Nanobody design against a Hellea pyrophosphokinase

The target is 2-amino-4-hydroxy-6-hydroxymethyldihydropteridine pyrophosphokinase from Hellea sp.

Target sequence: MLKSKKIYIAFGANLDNPKVTFKSVISELRKYNIEIIKFSNLWASPAWPEGSCQPDYINACAEIFYHGSDISLLKLLHTVENCFGRKRTVKNESRSIDLDILDFHSKHIIHENGLILPHPRMQNRAFVLLPLKEVASSWRDPVSGLSIDDLICKLPESDVLNTVSLGPLF

Starting nanobody, numbered sequentially along the chain: QVQLVESGGGLVRTGGSLRLSCAASGSIFSIYKAKWYRQAPGLQREWIATIKDYGGIYYASSVEGRFTGSRENEETVYLYLNNLEPEDTAVYYCEVSFGFGRGTYWGQGTQVTVSS

Computed backbone of the complex, before any changes:
């Protein structure tokens, strides 16, 4: 019996139509043989500072299938990010999309180029952990050994309460 | 009040090197992502490099191998420009994001001029 080769990535955007954008990103990822196995609900968190004119930030997480290495995946995710960033010609300057590797085969990996997996800041972010739980409920942090529920329990209560599910992408 | 200051530009001969700096002040958060762009007169702004907090460093193919990005600390990133050519002459801009929902800001740019 082979060990799981599960890979988790995060989607983030401050865009007007996050559902349309995320569907387009998924289509672009497929061109590079990156397939979505599970996709979380969309989650909203407030823009900072309070009262900002910036749109809420929208996050989701996915389990993906990808045959290549973590470094090759990193390069492909960056290529897709730039594809969507380069299309922005509207006056709204805050539009961006972020694609991050959260976890690669449940391994602690440190690369010279600054990539560290699992992502070191994910365990302090409700907007990552809440959608991640939806696609990876049995995941354990390979560094700490903590379950995803343990990590969520350590978050400030206000961060959890201010991060709100918007329902499914599909 | 958040401010970004690019510095380190100037006049340099072909084959020379420069270190550009992008320093942020006035935010309570550390830099999550910094992007470097350049714009030559009459041309569109060109993406050059992206530096992500724990998410690696990426380069445009036009500068890969010659330019190196680095993070100095939570408030400052660098771009090392090596083996400069006249085609690298441009205003270089830094865009900094402090993370999801925490704002994205641009600097005023720093001029790089490469002479033969």
């Amino acid at each position: 019996m082979l060990k799981s080769k599960k890979i988790y990535i995060a989607f983030g955007a401050n865009l007007d139509n996050p559902k349309v954008t995320f569907k387009s990103v998924i289509s672009e990822l497929r061109k590079y043989n990156i397939e979505i196995i599970k996709f979380s609900n969309l989650w909203a968190s407030p823009a900072w500072p309070e009262g900002s004119c910036q749109p809420d930030y929208i996050n989701a997480c996915a389990e993906i299938f990808y045959h290549g290495s973590d470094i090759s995946l990193l390069k492909l995710l960056h290529t897709v990010e730039n594809c969507f960033g380069r299309k922005r010609t509207v006056k709204n300057e805050s539009r961006s999309i972020d694609l991050d590797i959260l976890d690669f085969h449940s391994k602690h990996i440190i690369h010279e180029n600054g990539l560290i997996l699992p992502h070191p800041r994910m365990q302090n972010r409700a907007f990552v952990l809440l959608p991640l739980k939806e696609v990876a409920s049995s995941w354990r942090d390979p560094v700490s050994g903590l379950s995803i529920d343990d990590l969520i329990c350590k978050l400030p209560e206000s961060d959890v309460l201010n991060t709100v599910s918007l329902g499914p992408l599909f | 009040q958040v401010q970004l200051v690019e510095s380190g530009g100037g006049l340099v001969r072909t084959g020379g090197s420069l270190r550009l700096s992008c320093a942020a002040s006035g935010s309570i958060f550390s830099i999550y992502k910094a992007k470097w762009y350049r714009q030559a007169p009459g041309l569109q702004r060109e993406w050059i490099a992206t530096i992500k907090d724990y998410g690696g460093i990426y380069y445009a193919s036009s500068v890969e191998g010659r330019f190196t990005g680095s993070r100095e600390n939570e408030e400052t990133v660098y771009l090392y420009l090596n083996n400069l050519e006249p085609e690298d002459t441009a205003v270089y801009y830094c865009e900094v994001s402090f993370g999801f929902g925490r704002g994205t800001y641009w600097g005023q740019g720093t001029q790089v001029t490469v002479s033969s």

All structures and binding outcomes here are computed predictions, not measurements.

1. G101S, in CDR3, ranks lower than the starting design, which remains the incumbent. The binder's Gly101 makes a main-chain hydrogen bond with the target's Trp48. Serine keeps it and adds hydrogen bonds to the backbone of the target's Ser45 and Pro46. The contacts therefore do not account for the drop, though the loop may prefer glycine's conformational freedom.

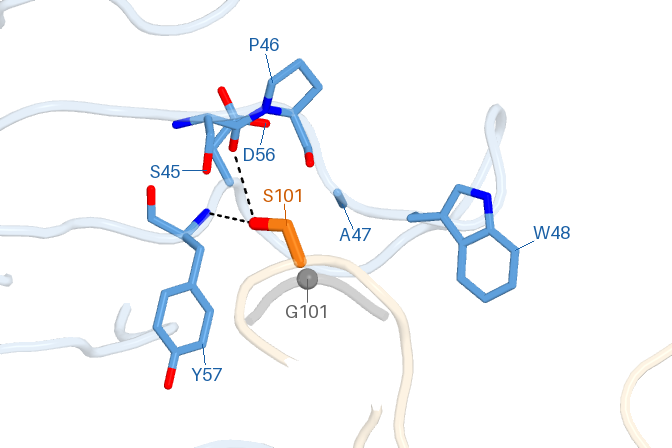
G101S beside the target's Ser45, Pro46 and Trp48, with the old side chain gray, the new one orange and target residues blue. Each close-up shows one of several predicted models, with close polar atoms joined by dashes; the discussion ignores those that don't recur across predictions.

2. G55N, in CDR2, ranks higher and becomes the incumbent. Glycine only grazes the target's Leu74, Gly114 and Leu115. Asparagine reaches across to lie against Leu74 and Asp100 and hydrogen-bonds to the backbone of Ile101, on a target strand. A small amide plausibly suits this spot because it fills spare room and finds a polar partner there. An approach between like charges, the binder's Arg102 and the target's Arg125, also disappears.

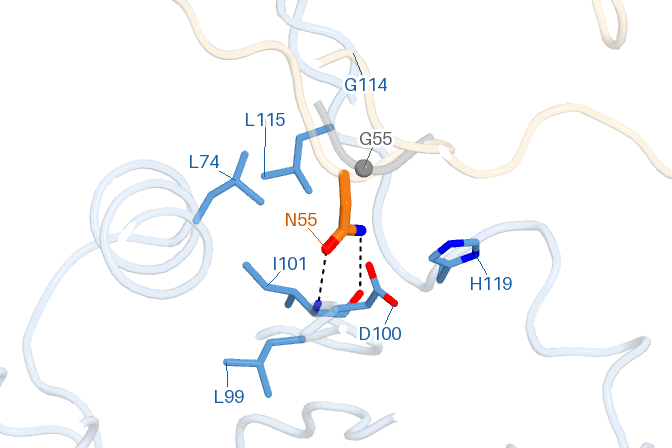
G55N with the target's Leu74, Asp100, Ile101, Gly114 and Leu115.

3. With G103P, in CDR3, the design ranks lower. Glycine has no lasting contact with the target, whereas proline rests against its Gln54 and Tyr57. But the nanobody shifts: its Phe100 leaves Tyr57, and its Asp53 loses a salt bridge to the target's Arg125. Proline restricts the backbone, and it probably gains its own contacts by pulling the loop away from better ones.

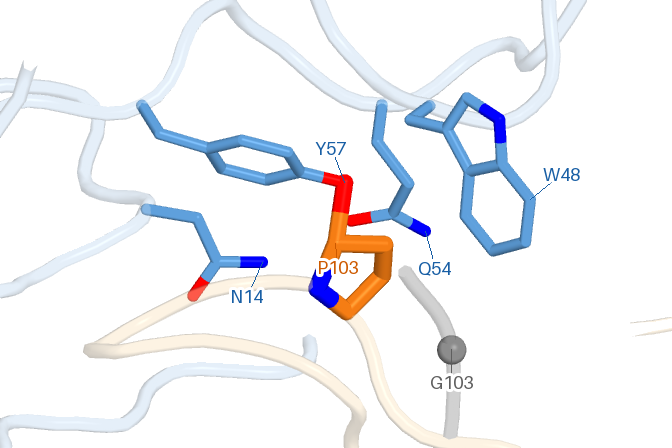
G103P near the target's Gln54 and Tyr57.

4. Y32D, in CDR1, ranks far lower. The binder's Tyr32 lies over the target's Asp98 and Asp100 and hydrogen-bonds to the latter. Aspartate gives all of this up and brings a negative charge close to Asp100. The pose moves, and the binder's Phe100 comes off the target's Tyr57. Lost packing and repulsion from this acidic strand are both likely to contribute.

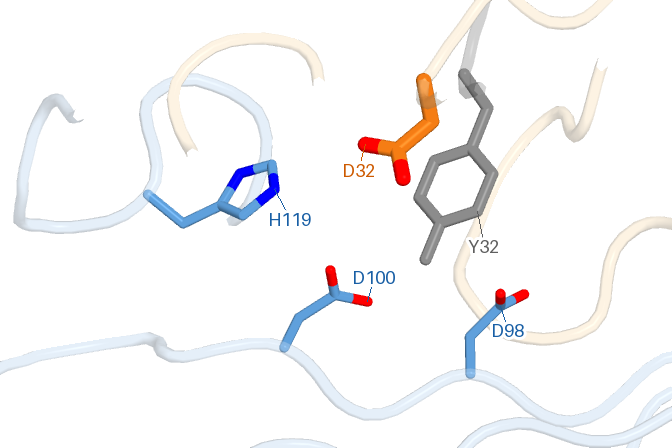
Y32D facing the target's Asp98 and Asp100.

5. T50S, in CDR2, also ranks below the incumbent. Thr50 touches the target's His78 in the starting design, but it has no persistent target contact in the incumbent, and neither does serine. The interface offers no explanation. Threonine's extra methyl group may help support the nanobody's own structure.

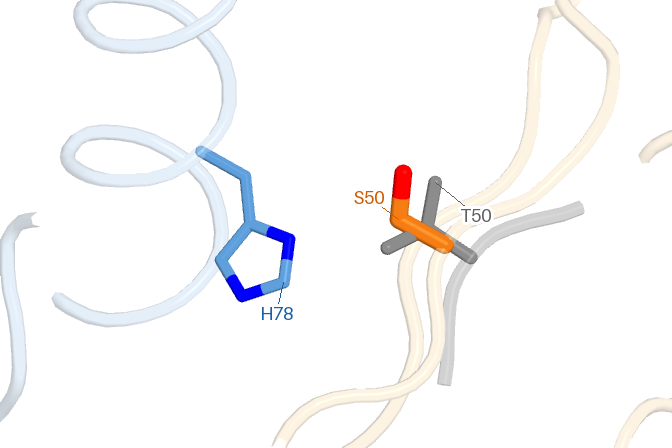
T50S and the target's His78.

6. F29W, in CDR1, leaves the ranking about level, and the incumbent stays. Phenylalanine leans on Trp48 in a target loop, while the larger tryptophan finds no stable partner. Elsewhere, a main-chain hydrogen bond appears between the binder's Gly56 and the target's Gly114. Either the aromatic contact is worth little or the new bond offsets its loss.

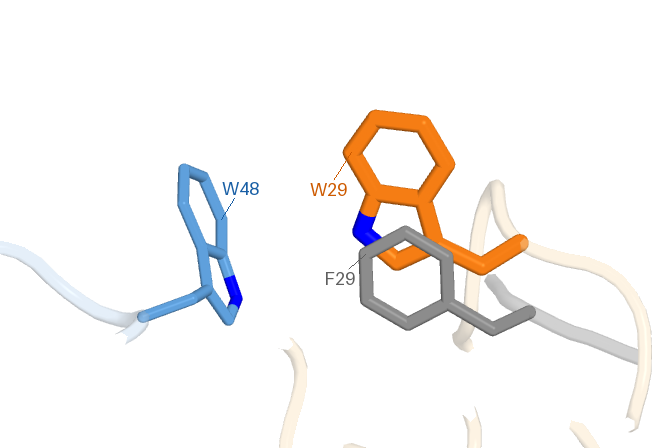
F29W and the target's Trp48.

7. D53E, in CDR2, ranks higher, and the edit joins G55N in the incumbent. Aspartate forms salt bridges with the target's Arg121 and Arg125 and a backbone hydrogen bond to His119. Glutamate keeps the His119 bond and the Arg125 bridge, but now lies along His119 and Arg121 instead of bridging to Arg121. The extra methylene seems to improve packing while keeping an acid beside this basic loop. The binder's Lys52 and Asn55 also gain contacts with the target helix bearing His78.

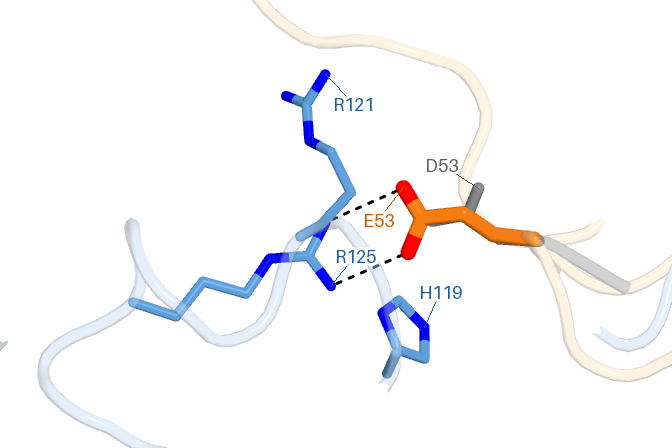
D53E among the target's His119, Arg121 and Arg125.

8. G103N puts the design lower in the ranking. Where this CDR3 glycine makes no regular contact, asparagine hydrogen-bonds to the target's Asn14, Gln54 and Glu93 and presses against Glu93 and Ser94. Other contacts rearrange, and among the losses are the packing of the binder's Tyr32 on the target's Asp100 and of its Glu53 on His119. As with proline, the new local contacts seem to come at the expense of established ones.

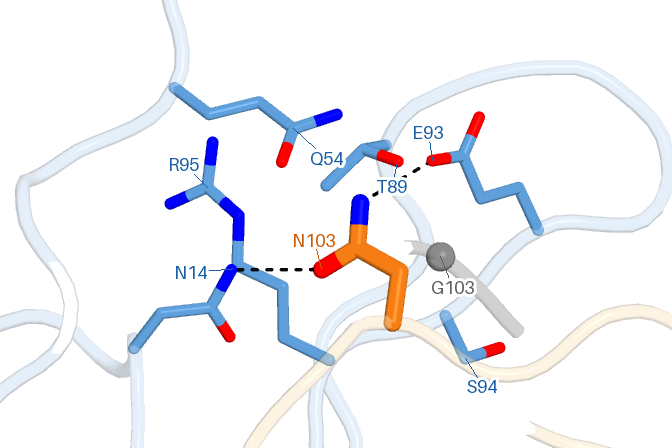
G103N near the target's Asn14, Gln54, Glu93 and Ser94, with the old binder laid onto the new pose.

9. G101S, now made on the incumbent carrying Glu53 and Asn55, ranks about the same and is not kept. Serine again preserves the main-chain bond to the target's Trp48, this time touching Ala47 and hydrogen-bonding to the backbone of Pro55. The binder's Lys52 and Asn55 lose their recently gained helix contacts. The effect of serine appears to depend on the background, but in neither case do its added contacts bring a gain.

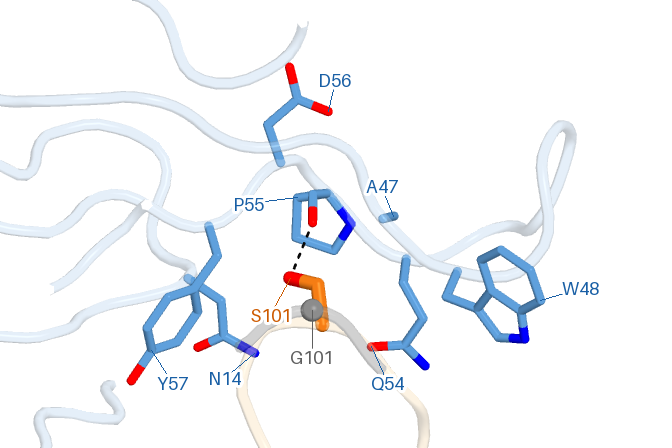
G101S beside the target's Ala47, Trp48 and Pro55.

10. F100M, in CDR3, ranks lower. The binder's Phe100 sits against the target's Tyr57, Arg125 and Phe127. Methionine still reaches the aromatic residues but loses Arg125, and the binder's Lys52 no longer packs against the helix. A flat, rigid ring probably fits among aromatic rings and an arginine better than a flexible chain does, even a hydrophobic one.

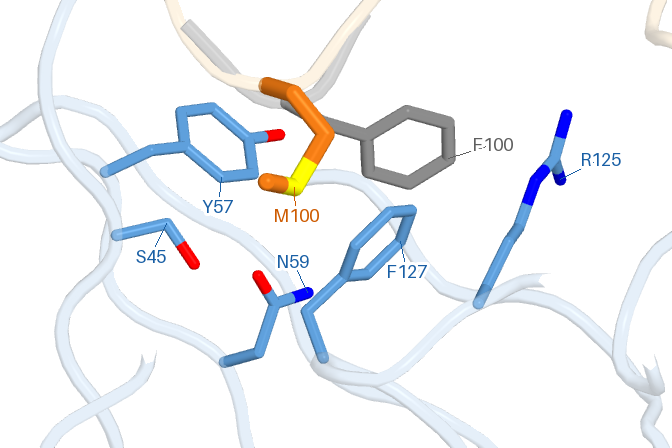
F100M with the target's Tyr57, Arg125 and Phe127.

11. Y54V, in CDR2, falls far below the incumbent. Tyrosine makes a main-chain hydrogen bond with the target's Ile116 and spreads across Ile116, His119, Pro120 and Arg121. Valine retains the bond, but its side chain reaches only His119 and Pro120, and the neighbouring Glu53 loses its backbone bond to His119. Since the main-chain link to Ile116 survives, the large penalty suggests that the broad side chain matters, perhaps also by holding Glu53 in place.

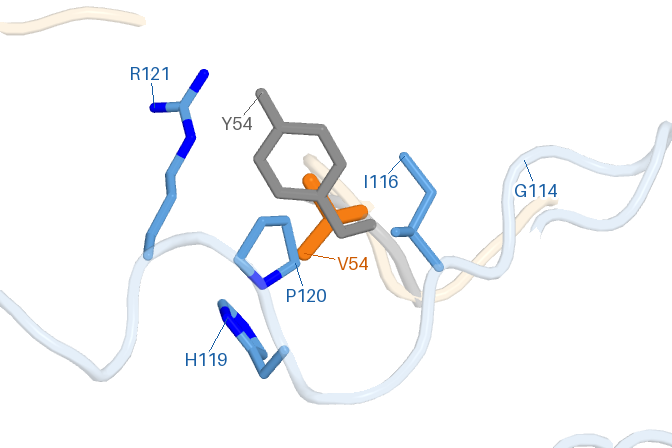
Y54V against the target's Ile116, His119, Pro120 and Arg121.

12. For K33H, in CDR1, the ranking goes down. Lysine forms a salt bridge with the target's Asp98, which histidine only brushes. Being shorter and mostly uncharged at neutral pH, histidine is a poor substitute for a long cation, and the lost bridge is the simplest explanation. The binder's Glu53 also stops packing against the target's Arg121.

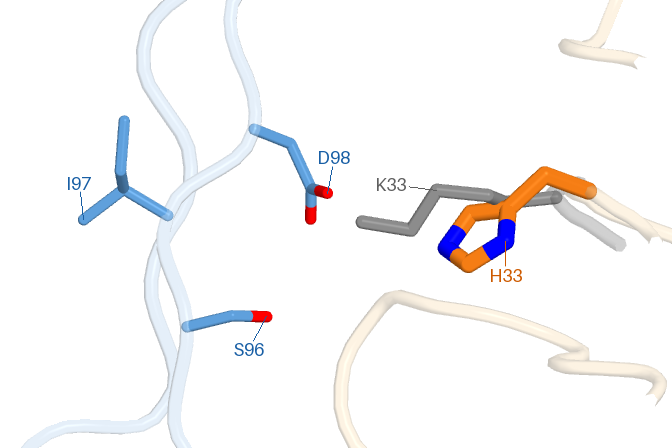
K33H opposite the target's Asp98.

13. T104S, in CDR3, ranks lower. Threonine is only in marginal contact with the target's loop residues Asn92 and Ser94, while serine makes a hydrogen bond to Ser94. The binder's Lys52 slips off the target's His78, but it does so in mutant 9 with no net cost. These contacts leave the result unexplained; threonine's branched side chain may help shape CDR3.

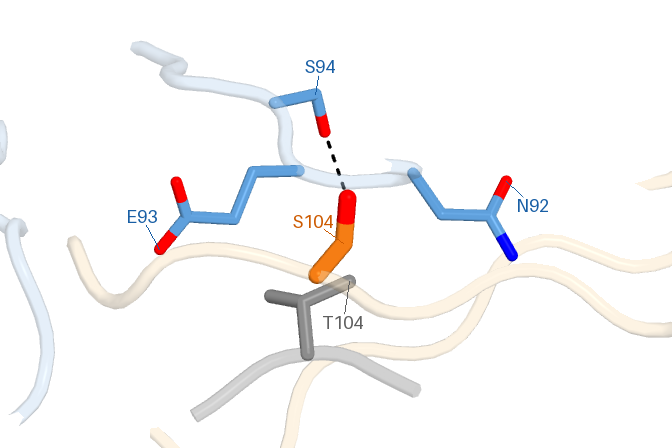
T104S near the target's Asn92 and Ser94.

14. G101D sends the design far lower. The main-chain bond from this CDR3 position to the target's Trp48 is gone, and the new carboxylate ends up near the target's Asp98. The nanobody repositions, and its Glu53 no longer packs against His119. Serine keeps the Trp48 bond and does much less harm, so the likely culprits are the lost bond and an acid placed near an acidic surface.

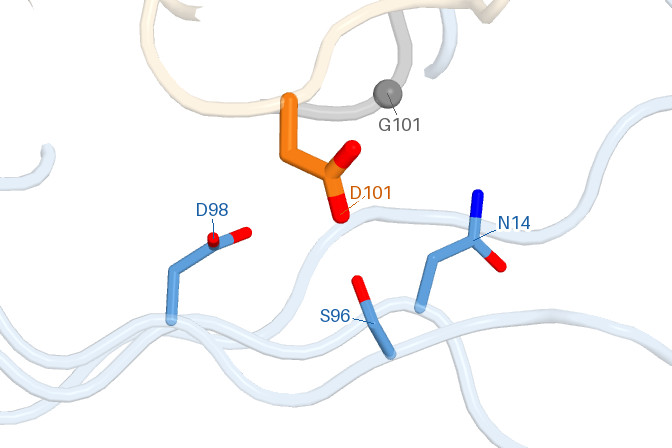
G101D near the target's Ser96 and Asp98, with the old binder laid onto the new pose.

15. K52R, in CDR2, ranks far lower too. Lysine bridges the target's Glu81 and Asp100, hydrogen-bonds to the backbone of Leu99 and lies against His78 and Glu81. Arginine keeps the salt bridges and hydrogen-bonds to His78, but loses the Leu99 bond and the packing. The binder's Glu53 and Asn55 also lose their backbone bonds to His119 and His78, respectively. Charge alone is apparently not enough: the site seems to suit a compact ammonium group, and the wider guanidinium may displace its neighbours.

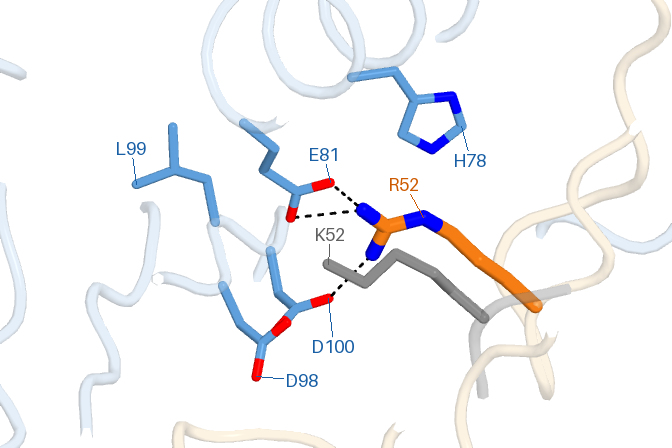
K52R among the target's His78, Glu81, Leu99 and Asp100.

16. With Y32P, the mutant ranks far below the incumbent. Proline retains none of tyrosine's contacts with the target's Asp98 and Asp100. The pose shifts, and the binder's Glu53 loses its hold on both His119 and Arg125. No charge is introduced here, so a large drop at this position does not require repulsion. Removing the phenol and constraining CDR1 may be sufficient.

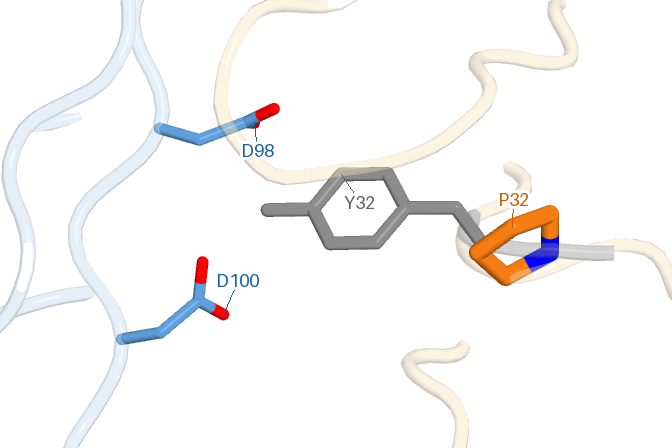
Y32P facing the target's Asp98 and Asp100.

17. Y58F, in CDR2, ranks higher and is carried forward. In the preceding incumbent, tyrosine rests on the target's His78; phenylalanine contacts both His78 and Leu74 on the same helix. Without the hydroxyl, the ring can presumably settle more easily against the nonpolar leucine. The gain comes even though the binder's Lys52 and Asn55 give up the helix contacts acquired in mutant 7, which suggests that those are dispensable.

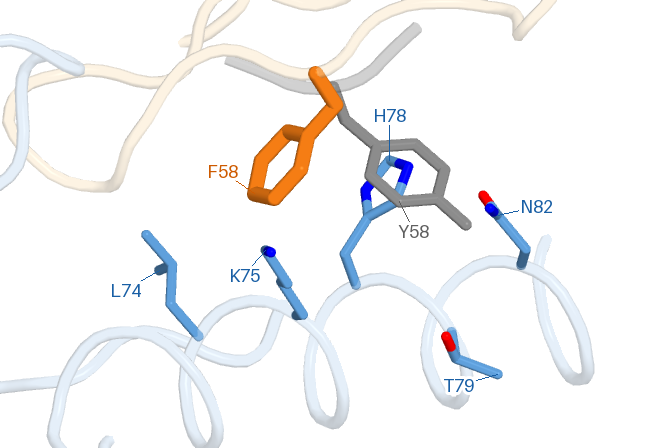
Y58F on the target helix, with Leu74, Lys75 and His78.

18. Y32R ranks lower, leaving the incumbent unchanged. Arginine replaces tyrosine's hydrogen bond with salt bridges to the target's Asp98 and Asp100, and still lies against Asp98, though no longer against Asp100. The binder's Asn55 and Gly56 gain main-chain bonds with the target's Gly114. Complementary charge may explain why the penalty is smaller than for aspartate or proline in their respective backgrounds. Even so, the ring appears to fit better, and ion pairs must repay the cost of shedding water.

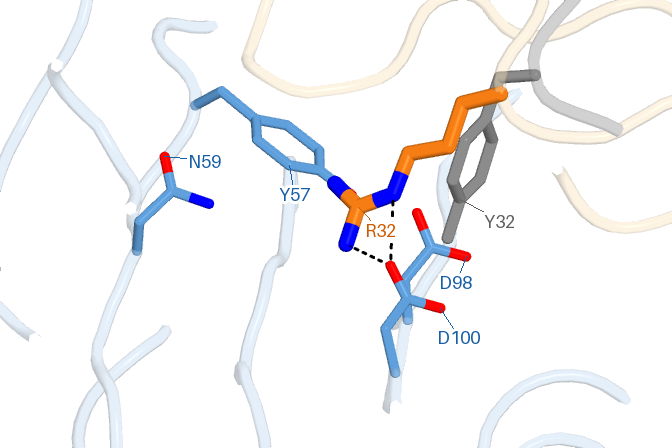
Y32R facing the target's Asp98 and Asp100.

The best design is mutant 17, carrying D53E + G55N + Y58F, all in CDR2. It ranks far higher than the start, and its interface is predicted with confidence.

Final sequence: QVQLVESGGGLVRTGGSLRLSCAASGSIFSIYKAKWYRQAPGLQREWIATIKEYNGIFYASSVEGRFTGSRENEETVYLYLNNLEPEDTAVYYCEVSFGFGRGTYWGQGTQVTVSS

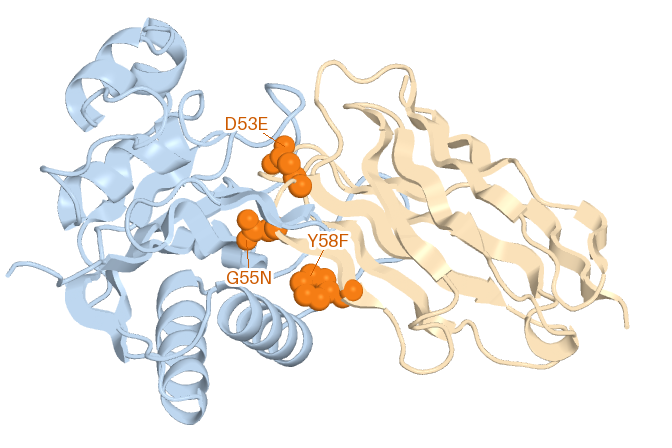
The final complex, with the target pale blue, the binder pale orange and the side chains that differ from the start as orange spheres.

The predictions favor a binder that meets the target's acidic patch with side chains of particular shapes. Lys52 bridges the target's Glu81 and Asp100 and reaches the Leu99 backbone, Lys33 pairs with Asp98, and Tyr32 covers Asp98 and Asp100. None of the replacements tried at these positions does as well, even those bearing a positive charge.

On the target's loop from His119 to Arg125, the preference is for a long acid at binder position 53 and a broad aromatic, tyrosine, at 54. Beside the target's Leu74, the models favor a small amide at 55 that can bond to the Ile101 backbone, and a ring without a hydroxyl at 58. In CDR3, they favor phenylalanine at 100 against the target's Tyr57, Arg125 and Phe127, and glycine at 101, whose main chain bonds to Trp48. Binder position 29 appears more tolerant, accepting tryptophan with little change.

For predicted binding, the edits to avoid are acids near the target's Asp98 and Asp100, proline at binder position 32, proline or asparagine in place of Gly103, a small side chain at 54, and serine in place of Thr50 or Thr104. An added hydrogen bond or salt bridge is no guarantee of a higher rank. The favored edits are modest ones that improve local packing while leaving the overall pose in place.